Researcher: The target is MarR, the multiple antibiotic resistance protein from Pseudomonadota, with the sequence: MNDSFSDGGNPPAVSYNIGRLDRAVSRRLAEALKPVGVSLPQFTMLSHLERRGATANAALAARSFISPQAANQIVNTMMAHGWVAKRGAPNHGRMVLIDLTDEGREVYRRCMSAAEECEEKMLRGLTPESVMMFKATVQRLLDNLRGV

The starting design is a 71-residue minibinder: MSFKEELRRKKRIQFDYIFERLADPNISSETKKALLRLAEELFIELMALGGDDDDEDDYEIIKELVEDSLR

Co-folded model of the target and the binder:
């Protein structure tokens, strides 16, 4: 619980501010993506595909924290744009993988340019050392939450 | 593509298979437990091949999906 108005107490500053930062970053990314014509959920899926290659719908859904049904709707929209295509999975029966097309990779590169600009604005005024320490701290928090 | 990259990709496709199987609402508890055991084996192999944070996140998600559905 990171948003509390409880008597005599502030919410935990770290977890509360992580939520605020996440919302602020997401809003700015979504705005930066508008001229590219890509929604934030679409960008997230294109990113997964670029990093991991062809991926099944249920895996995209899980990594995006949405239902398989919602993921399928997003995938269908991206197929209509020509950004992704379906293909069979080798040695896995009838499992279908979703993969980037050449057009999808080009659109993703444009999204990355917008995301990099957003990143630069967010990091304005910070030293490279401060950024490095922030990344290390975030990684340590993620590790603490995984099974410690 | 290097030999290790190809091996990692093949194992990640098996993670994808596990996600697809867990998305089936009719899957039995016994099958869910077997899929979790398979996911653990795949995760250990991936990390030995130079797996990354995404592989760790995938394994954590699979554990959550199985644990939530068995409660």

How does it sit?

Modeller: Every structure and outcome here is a model's prediction, untested by experiment. On the binder's first helix, Ile13, Asp16, Tyr17, Phe19 and Glu20 cover a patch that includes target Ala56, Ala58, Ala59, Ala62, His92 and Met95. On its third helix, an acidic run from Asp54 to Asp58 pairs with target Arg51, Arg52, Arg63 and Arg146. This design is our first parent, meaning the best so far, to which new edits are applied.

Researcher: Explain what A23Y with E60Q does to binding.

Modeller: It leaves predicted binding about unchanged, so the parent stays. Binder Tyr23 rests against target Ala58, Ala62 and Pro68, where alanine made little contact. However, binder Gln60 only grazes target Arg146, and binder Glu20 loses its hydrogen bonds to the target backbone. Gains and losses may cancel.

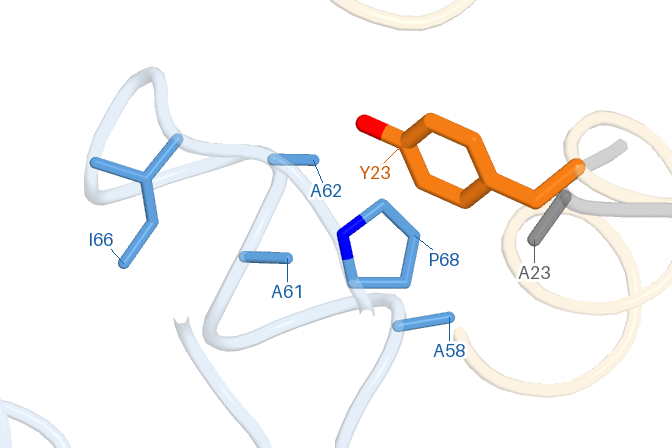
A23Y near target Ala58, Ala62 and Pro68, with the old side chain gray, the new one orange and target residues blue. Here and below, any dashes link polar atoms that lie close in one sampled model; some don't hold up in repeat predictions, and the text doesn't count them.

Researcher: Q14L, D58E, E60Y and I61E: keep or toss?

Modeller: Toss; predicted binding worsens greatly. No reliable pose emerges, so the new contacts are unknown. Binder Ile61 lies against target Ala62 in the parent, and a charge beside that methyl group could be costly, but any of the four edits may contribute.

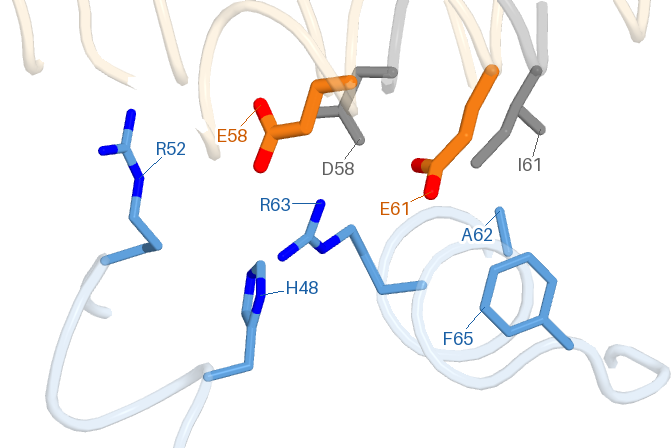
D58E and I61E with target Arg52, Ala62 and Arg63.

Researcher: Would Y17D with D57M help or hurt the interaction?

Modeller: Hurt, and badly, in the prediction. Binder Asp17 still touches target His92 and Met95, but offers a small charged group in place of an aromatic ring. Binder Met57 gives up the salt bridge to target Arg146. Both changes plausibly cost something.

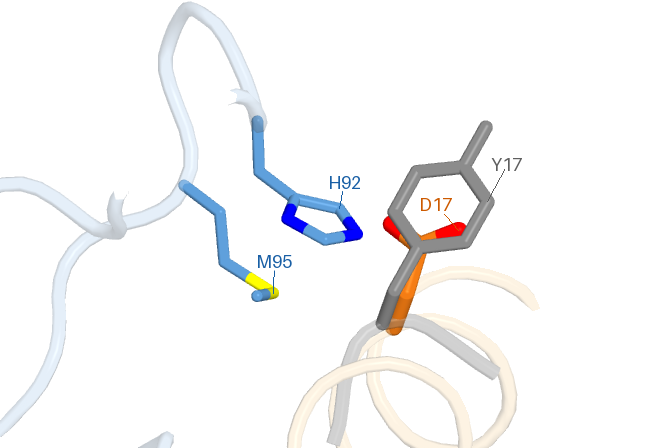
Y17D with target His92 and Met95.

Researcher: Does E20D with D58V favour binding or disfavour it?

Modeller: It strongly disfavours modelled binding. Binder Glu20 hydrogen-bonds to the backbone of target Asn57 and Ala58; aspartate, one carbon shorter, seems unable to reach and retains only target Met95. Binder Val58 also forfeits salt bridges to target Arg52 and Arg63, although binder Asp52 picks up the former.

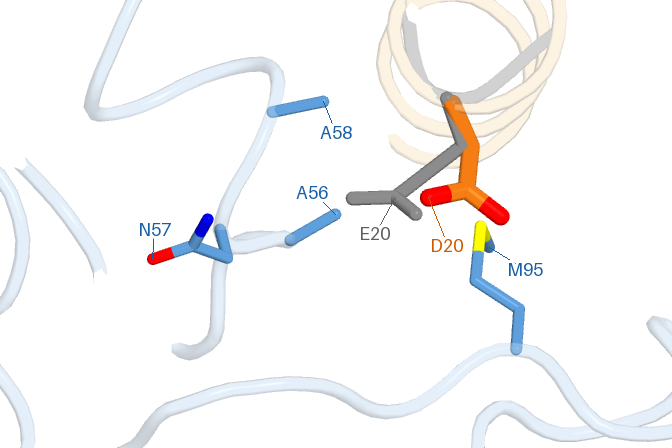
E20D with target Ala56, Asn57, Ala58 and Met95.

Researcher: Assess whether A23F with D54W damages binding.

Modeller: It does; predicted binding suffers severely, and the binder cannot be placed with confidence. Tryptophan cannot replace the salt bridges from binder Asp54 to target Arg51 and Arg52. Since an aromatic at binder position 23 is tolerated in an earlier design, D54W is the likelier cause, though it isn't isolated.

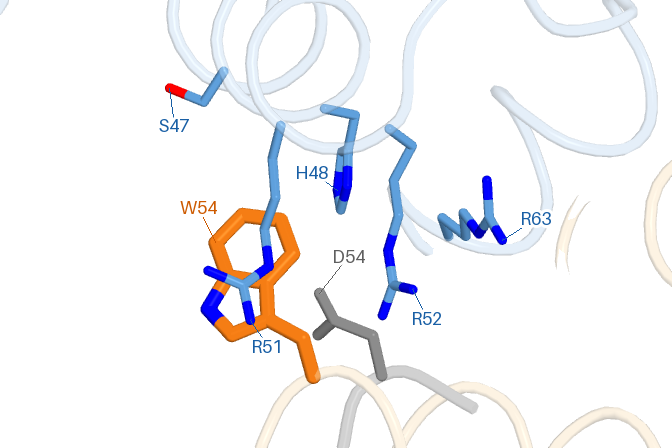
D54W with target Arg51, Arg52 and Arg63.

Researcher: Say whether R12L with D58R hurts or helps.

Modeller: It hurts predicted binding a great deal. Binder Leu12 removes a positive charge near target Arg52 but loses the contact too. Binder Arg58 faces target Arg52 and Arg63, probably turning attraction into repulsion. Nearby, binder Asp54 and Asp55 lose their respective bridges to target Arg51 and Arg52.

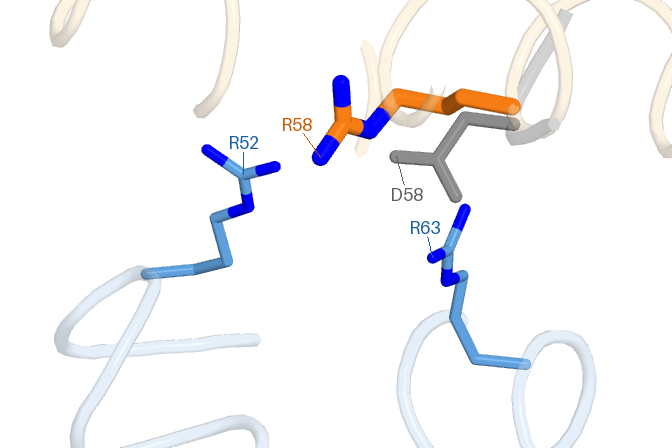
D58R with target Arg52 and Arg63.

Researcher: What does E20D with D57Q do to binding?

Modeller: It impairs predicted binding. Binder Asp20 again misses the backbone of target Asn57 and Ala58, while neutral binder Gln57 has no salt bridge to target Arg146. The repeated loss suggests that length matters at binder position 20, though E20D has company both times.

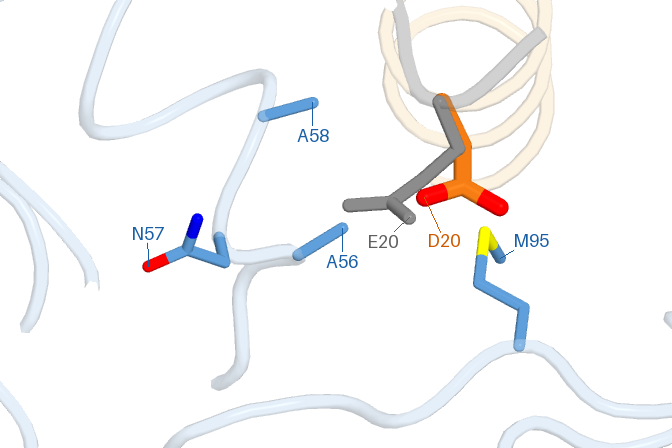
E20D beside target Ala56, Asn57, Ala58 and Met95.

Researcher: Y17Q, E56Q, D57E and E60L: keep or toss, binding-wise?

Modeller: Toss; computed binding worsens. Binder Gln56, Glu57 and Leu60 all still meet target Arg146, but of these only Glu57 forms a salt bridge. Binder Gln17 retains target Met95 and loses His92. The missing ring or the missing bridge could be responsible.

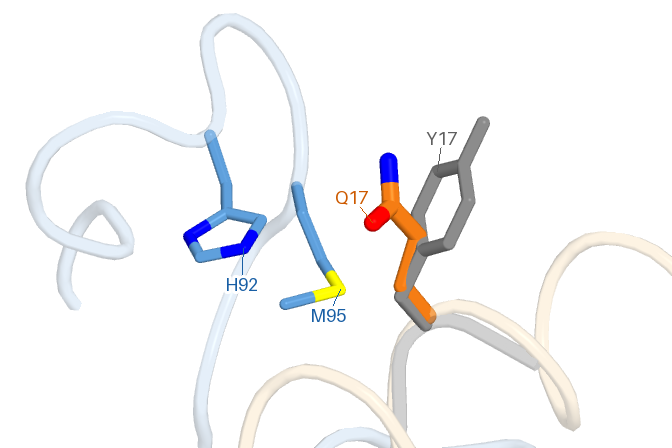
Y17Q with target His92 and Met95.

Researcher: Would R9A, D16Q, E56R and I61L help or hurt?

Modeller: Neither, really, by prediction, so none is carried forward. Binder Gln16 preserves the hydrogen bond to target Ala56's backbone, and binder Leu61 touches target Ala62, Arg63 and Phe65. Binder Ala9 removes a like charge near target Arg87, while binder Arg56 introduces one beside target Arg146, perhaps offsetting it.

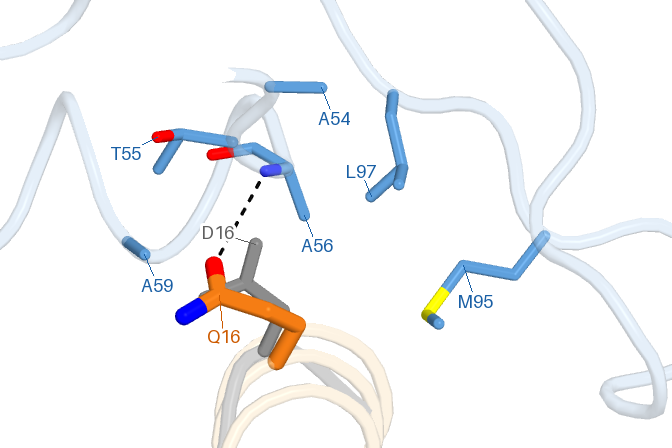
D16Q with target Thr55, Ala56, Met95 and Leu97.

Researcher: Does E56R with E60F favour binding or disfavour it?

Modeller: It favours predicted binding, and this design becomes the parent. Binder position 56 trades a salt bridge with target Arg146 for one with target Asp143, previously a like-charged neighbour, though Arg146 remains close. Binder Phe60 lies against target Arg146 and Val148; a flat ring can suit both an arginine and a nonpolar side chain. The credit belongs to the pair.

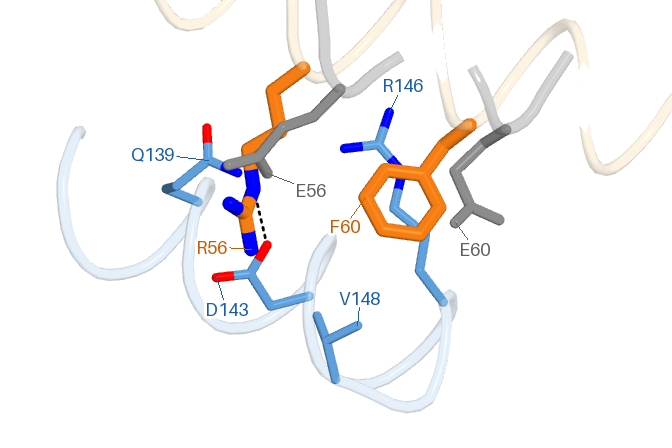
E56R and E60F with target Asp143, Arg146 and Val148.

Researcher: Do R12S, Y17R, E20W and D54E damage binding?

Modeller: They do; modelled binding suffers greatly. Binder Trp20 touches target Arg94 and Met95 but lacks the hydrogen bond to target Ala58's backbone, a plausible cause. Binder Ser12 hardly reaches target Arg52. Binder Arg17 still meets target His92 and Met95, and binder Glu54 bridges target Arg51 and Arg52, so their contacts don't explain the drop.

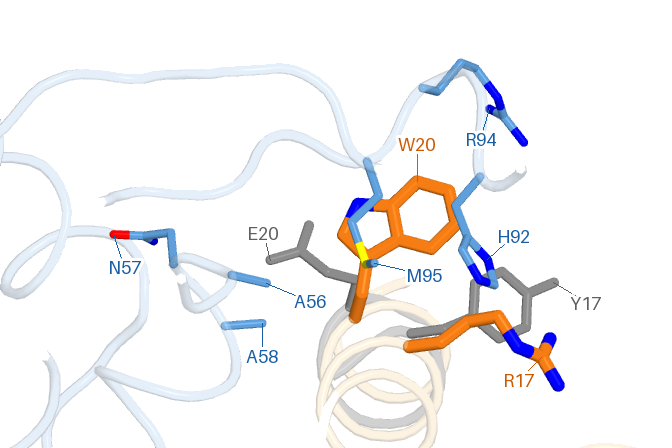
E20W and Y17R with target Ala58, His92, Arg94 and Met95.

Researcher: Say whether K10E with D57E hurts or helps.

Modeller: Neither; expected binding is about the same, and the parent stays. Binder position 10 has no lasting target contact with either side chain. Binder Glu57 keeps the salt bridge to target Arg146, so either acid seems to serve there.

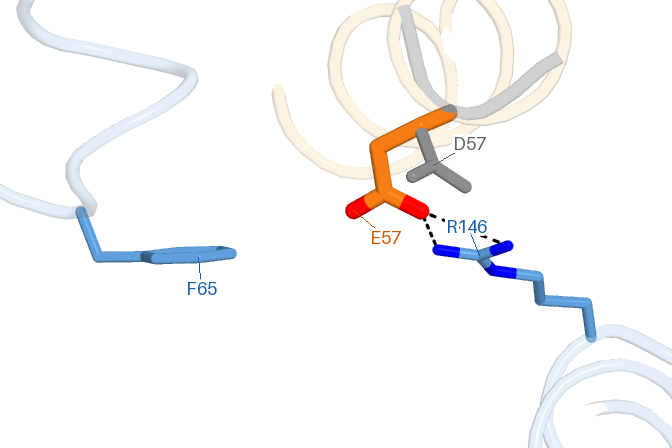
D57E with target Phe65 and Arg146.

Researcher: Explain what I13T with E20G does.

Modeller: It impairs computed binding. Binder Thr13 merely brushes target His92, against which isoleucine rests. Binder Gly20 has no side chain to cover target Ala56 and Met95 or hydrogen-bond to Ala58, and glycine may also loosen the helix. Binder Tyr17 slips off target Met95 as well.

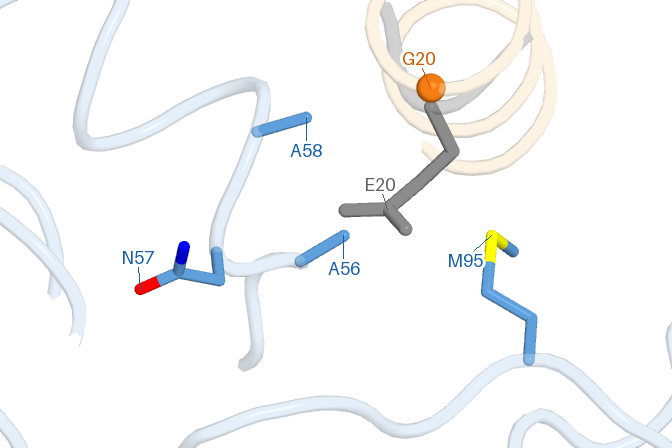
E20G with target Ala56, Ala58 and Met95.

Researcher: F19D with I61L: keep or toss?

Modeller: Toss; predicted binding falls sharply, leaving no dependable pose. In the parent, binder Phe19 covers target Ala58, Ala59 and Ala62, whose methyl groups offer a carboxylate no partner. I61L is tolerated in an earlier combination, which points toward F19D.

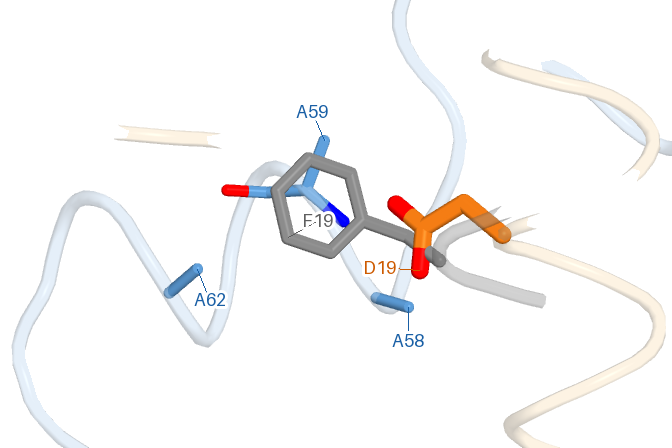
F19D with target Ala58, Ala59 and Ala62.

Researcher: Would F19I, E20Q, D53Y and F60L help or hurt?

Modeller: Hurt, heavily, according to the prediction. The placement is too uncertain to read contacts from. The binder loses the rings that cover the target's alanine patch and Val148, along with Glu20's charge. Nonpolar character alone may not replace a ring's shape, but these edits can't be separated.

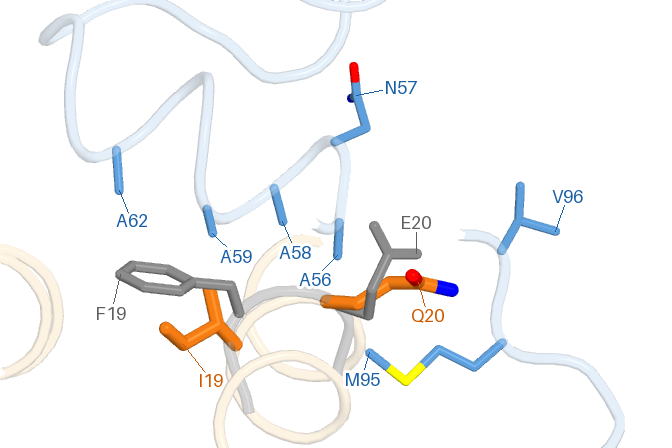
E20Q and F19I with target Asn57, Ala58, Ala59, Ala62 and Met95.

Researcher: Do I13L, D57E, D58N and K63R favour binding or disfavour it?

Modeller: They favour modelled binding, and all four enter the new parent. Binder Leu13 reaches target Pro90, Met95 and Leu97 in addition to His92, suggesting a better fit. Binder Arg63 hydrogen-bonds to the backbone of target Arg146, where lysine had no stable contact, and binder Glu57 keeps its bridge to that residue.

Binder Asn58 exchanges its salt bridges for a hydrogen bond to target Arg63, so a charge there seems dispensable in this setting. Meanwhile, binder Asp52 and Asp54 gain bridges to target Arg52, and binder Glu64 to target Arg146. No single edit can claim the improvement.

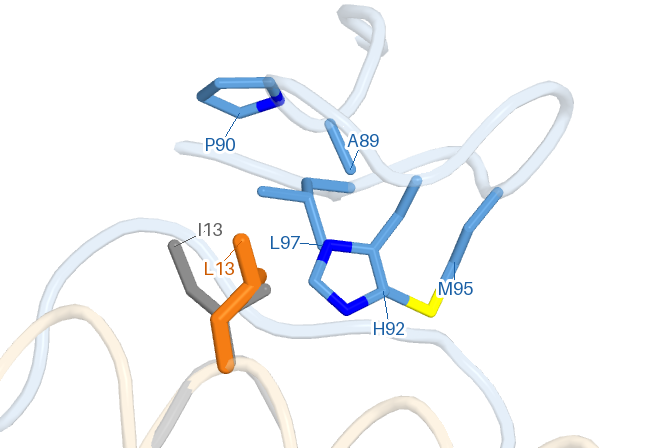
I13L with target Pro90, His92, Met95 and Leu97.

Researcher: Assess whether Q14I, F19S, I61M and E64A damage binding.

Modeller: They do; predicted binding suffers severely, with no trustworthy pose. Small, polar binder Ser19 would presumably leave the target's alanine patch uncovered, and binder Ala64 cannot bridge to target Arg146. The other two edits may also matter.

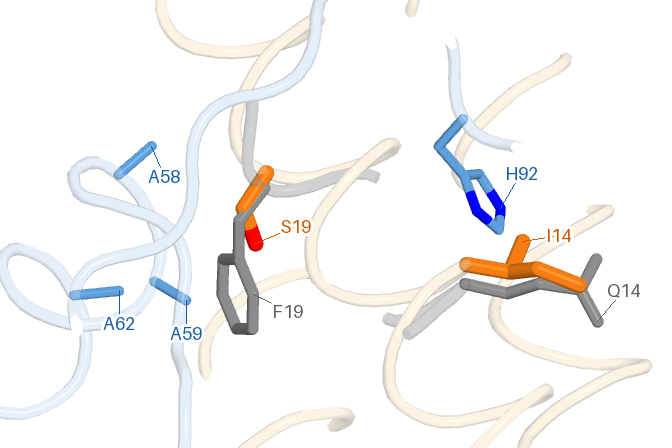
F19S and Q14I with target Ala58, Ala59, Ala62 and His92.

Researcher: Say whether D55E with E64W hurts or helps.

Modeller: It hurts predicted binding. Binder Glu55 keeps the salt bridge to target Arg52, but binder Trp64 loses the one to target Arg146 and finds no steady replacement. That loss is a reasonable suspect, though binder Asp54 also sits less closely against target Arg51.

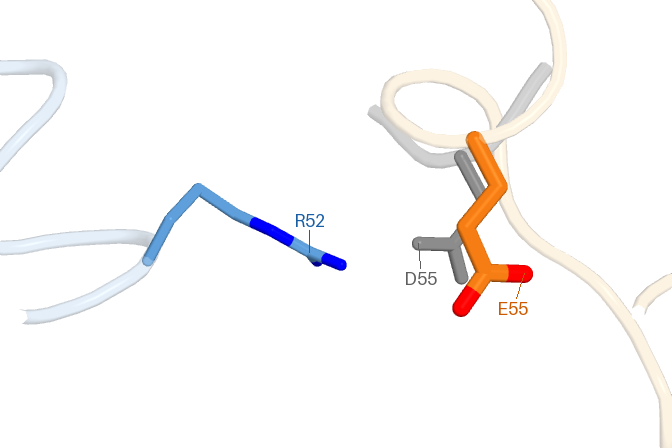
D55E with target Arg52.

Researcher: Which design is best overall?

Modeller: The one carrying I13L, E56R, D57E, D58N, E60F and K63R. It is predicted to bind better than the start, with a confidently modelled interface. Its sequence is: MSFKEELRRKKRLQFDYIFERLADPNISSETKKALLRLAEELFIELMALGGDDDDRENYFIIRELVEDSLR

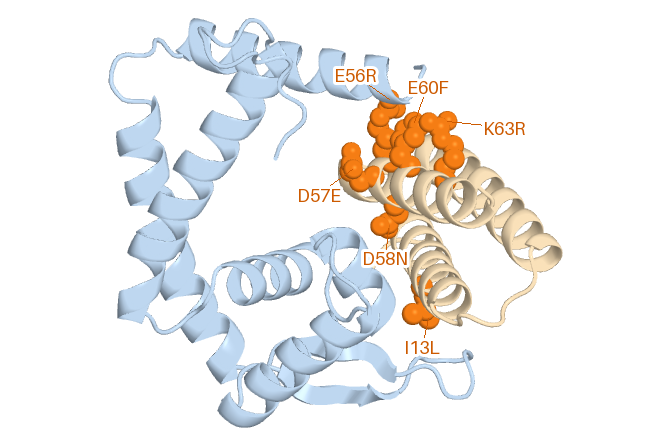
The whole final complex, with the target pale blue, the binder pale orange and side chains that differ from the start as orange spheres.

Researcher: What does this target want from a binder?

Modeller: On the binder's first helix, the predictions favour close nonpolar contact: Leu13 against target Pro90, His92, Met95 and Leu97, Tyr17 on target Met95, and Phe19 over the target's alanine patch. Binder Asp16 and the longer Glu20 add hydrogen bonds to the target backbone from Ala56 to Ala58.

In and just before the third helix, they favour acids facing the target's arginines: binder positions 52, 54 and 55 toward target Arg52, and 57 and 64 toward target Arg146. Binder Arg56 pairs with target Asp143, Phe60 covers target Arg146 and Val148, and binder Arg63 reaches the target backbone. A small polar or acidic residue suits binder position 58, and a nonpolar one suits 61.

Because the edits come in groups, these preferences are inferences. With that caution, the predictions argue against replacing binder Tyr17, Phe19 or Glu20, removing the acids at binder positions 54, 57 or 64, or placing a positive charge at binder position 58, between the target's arginines.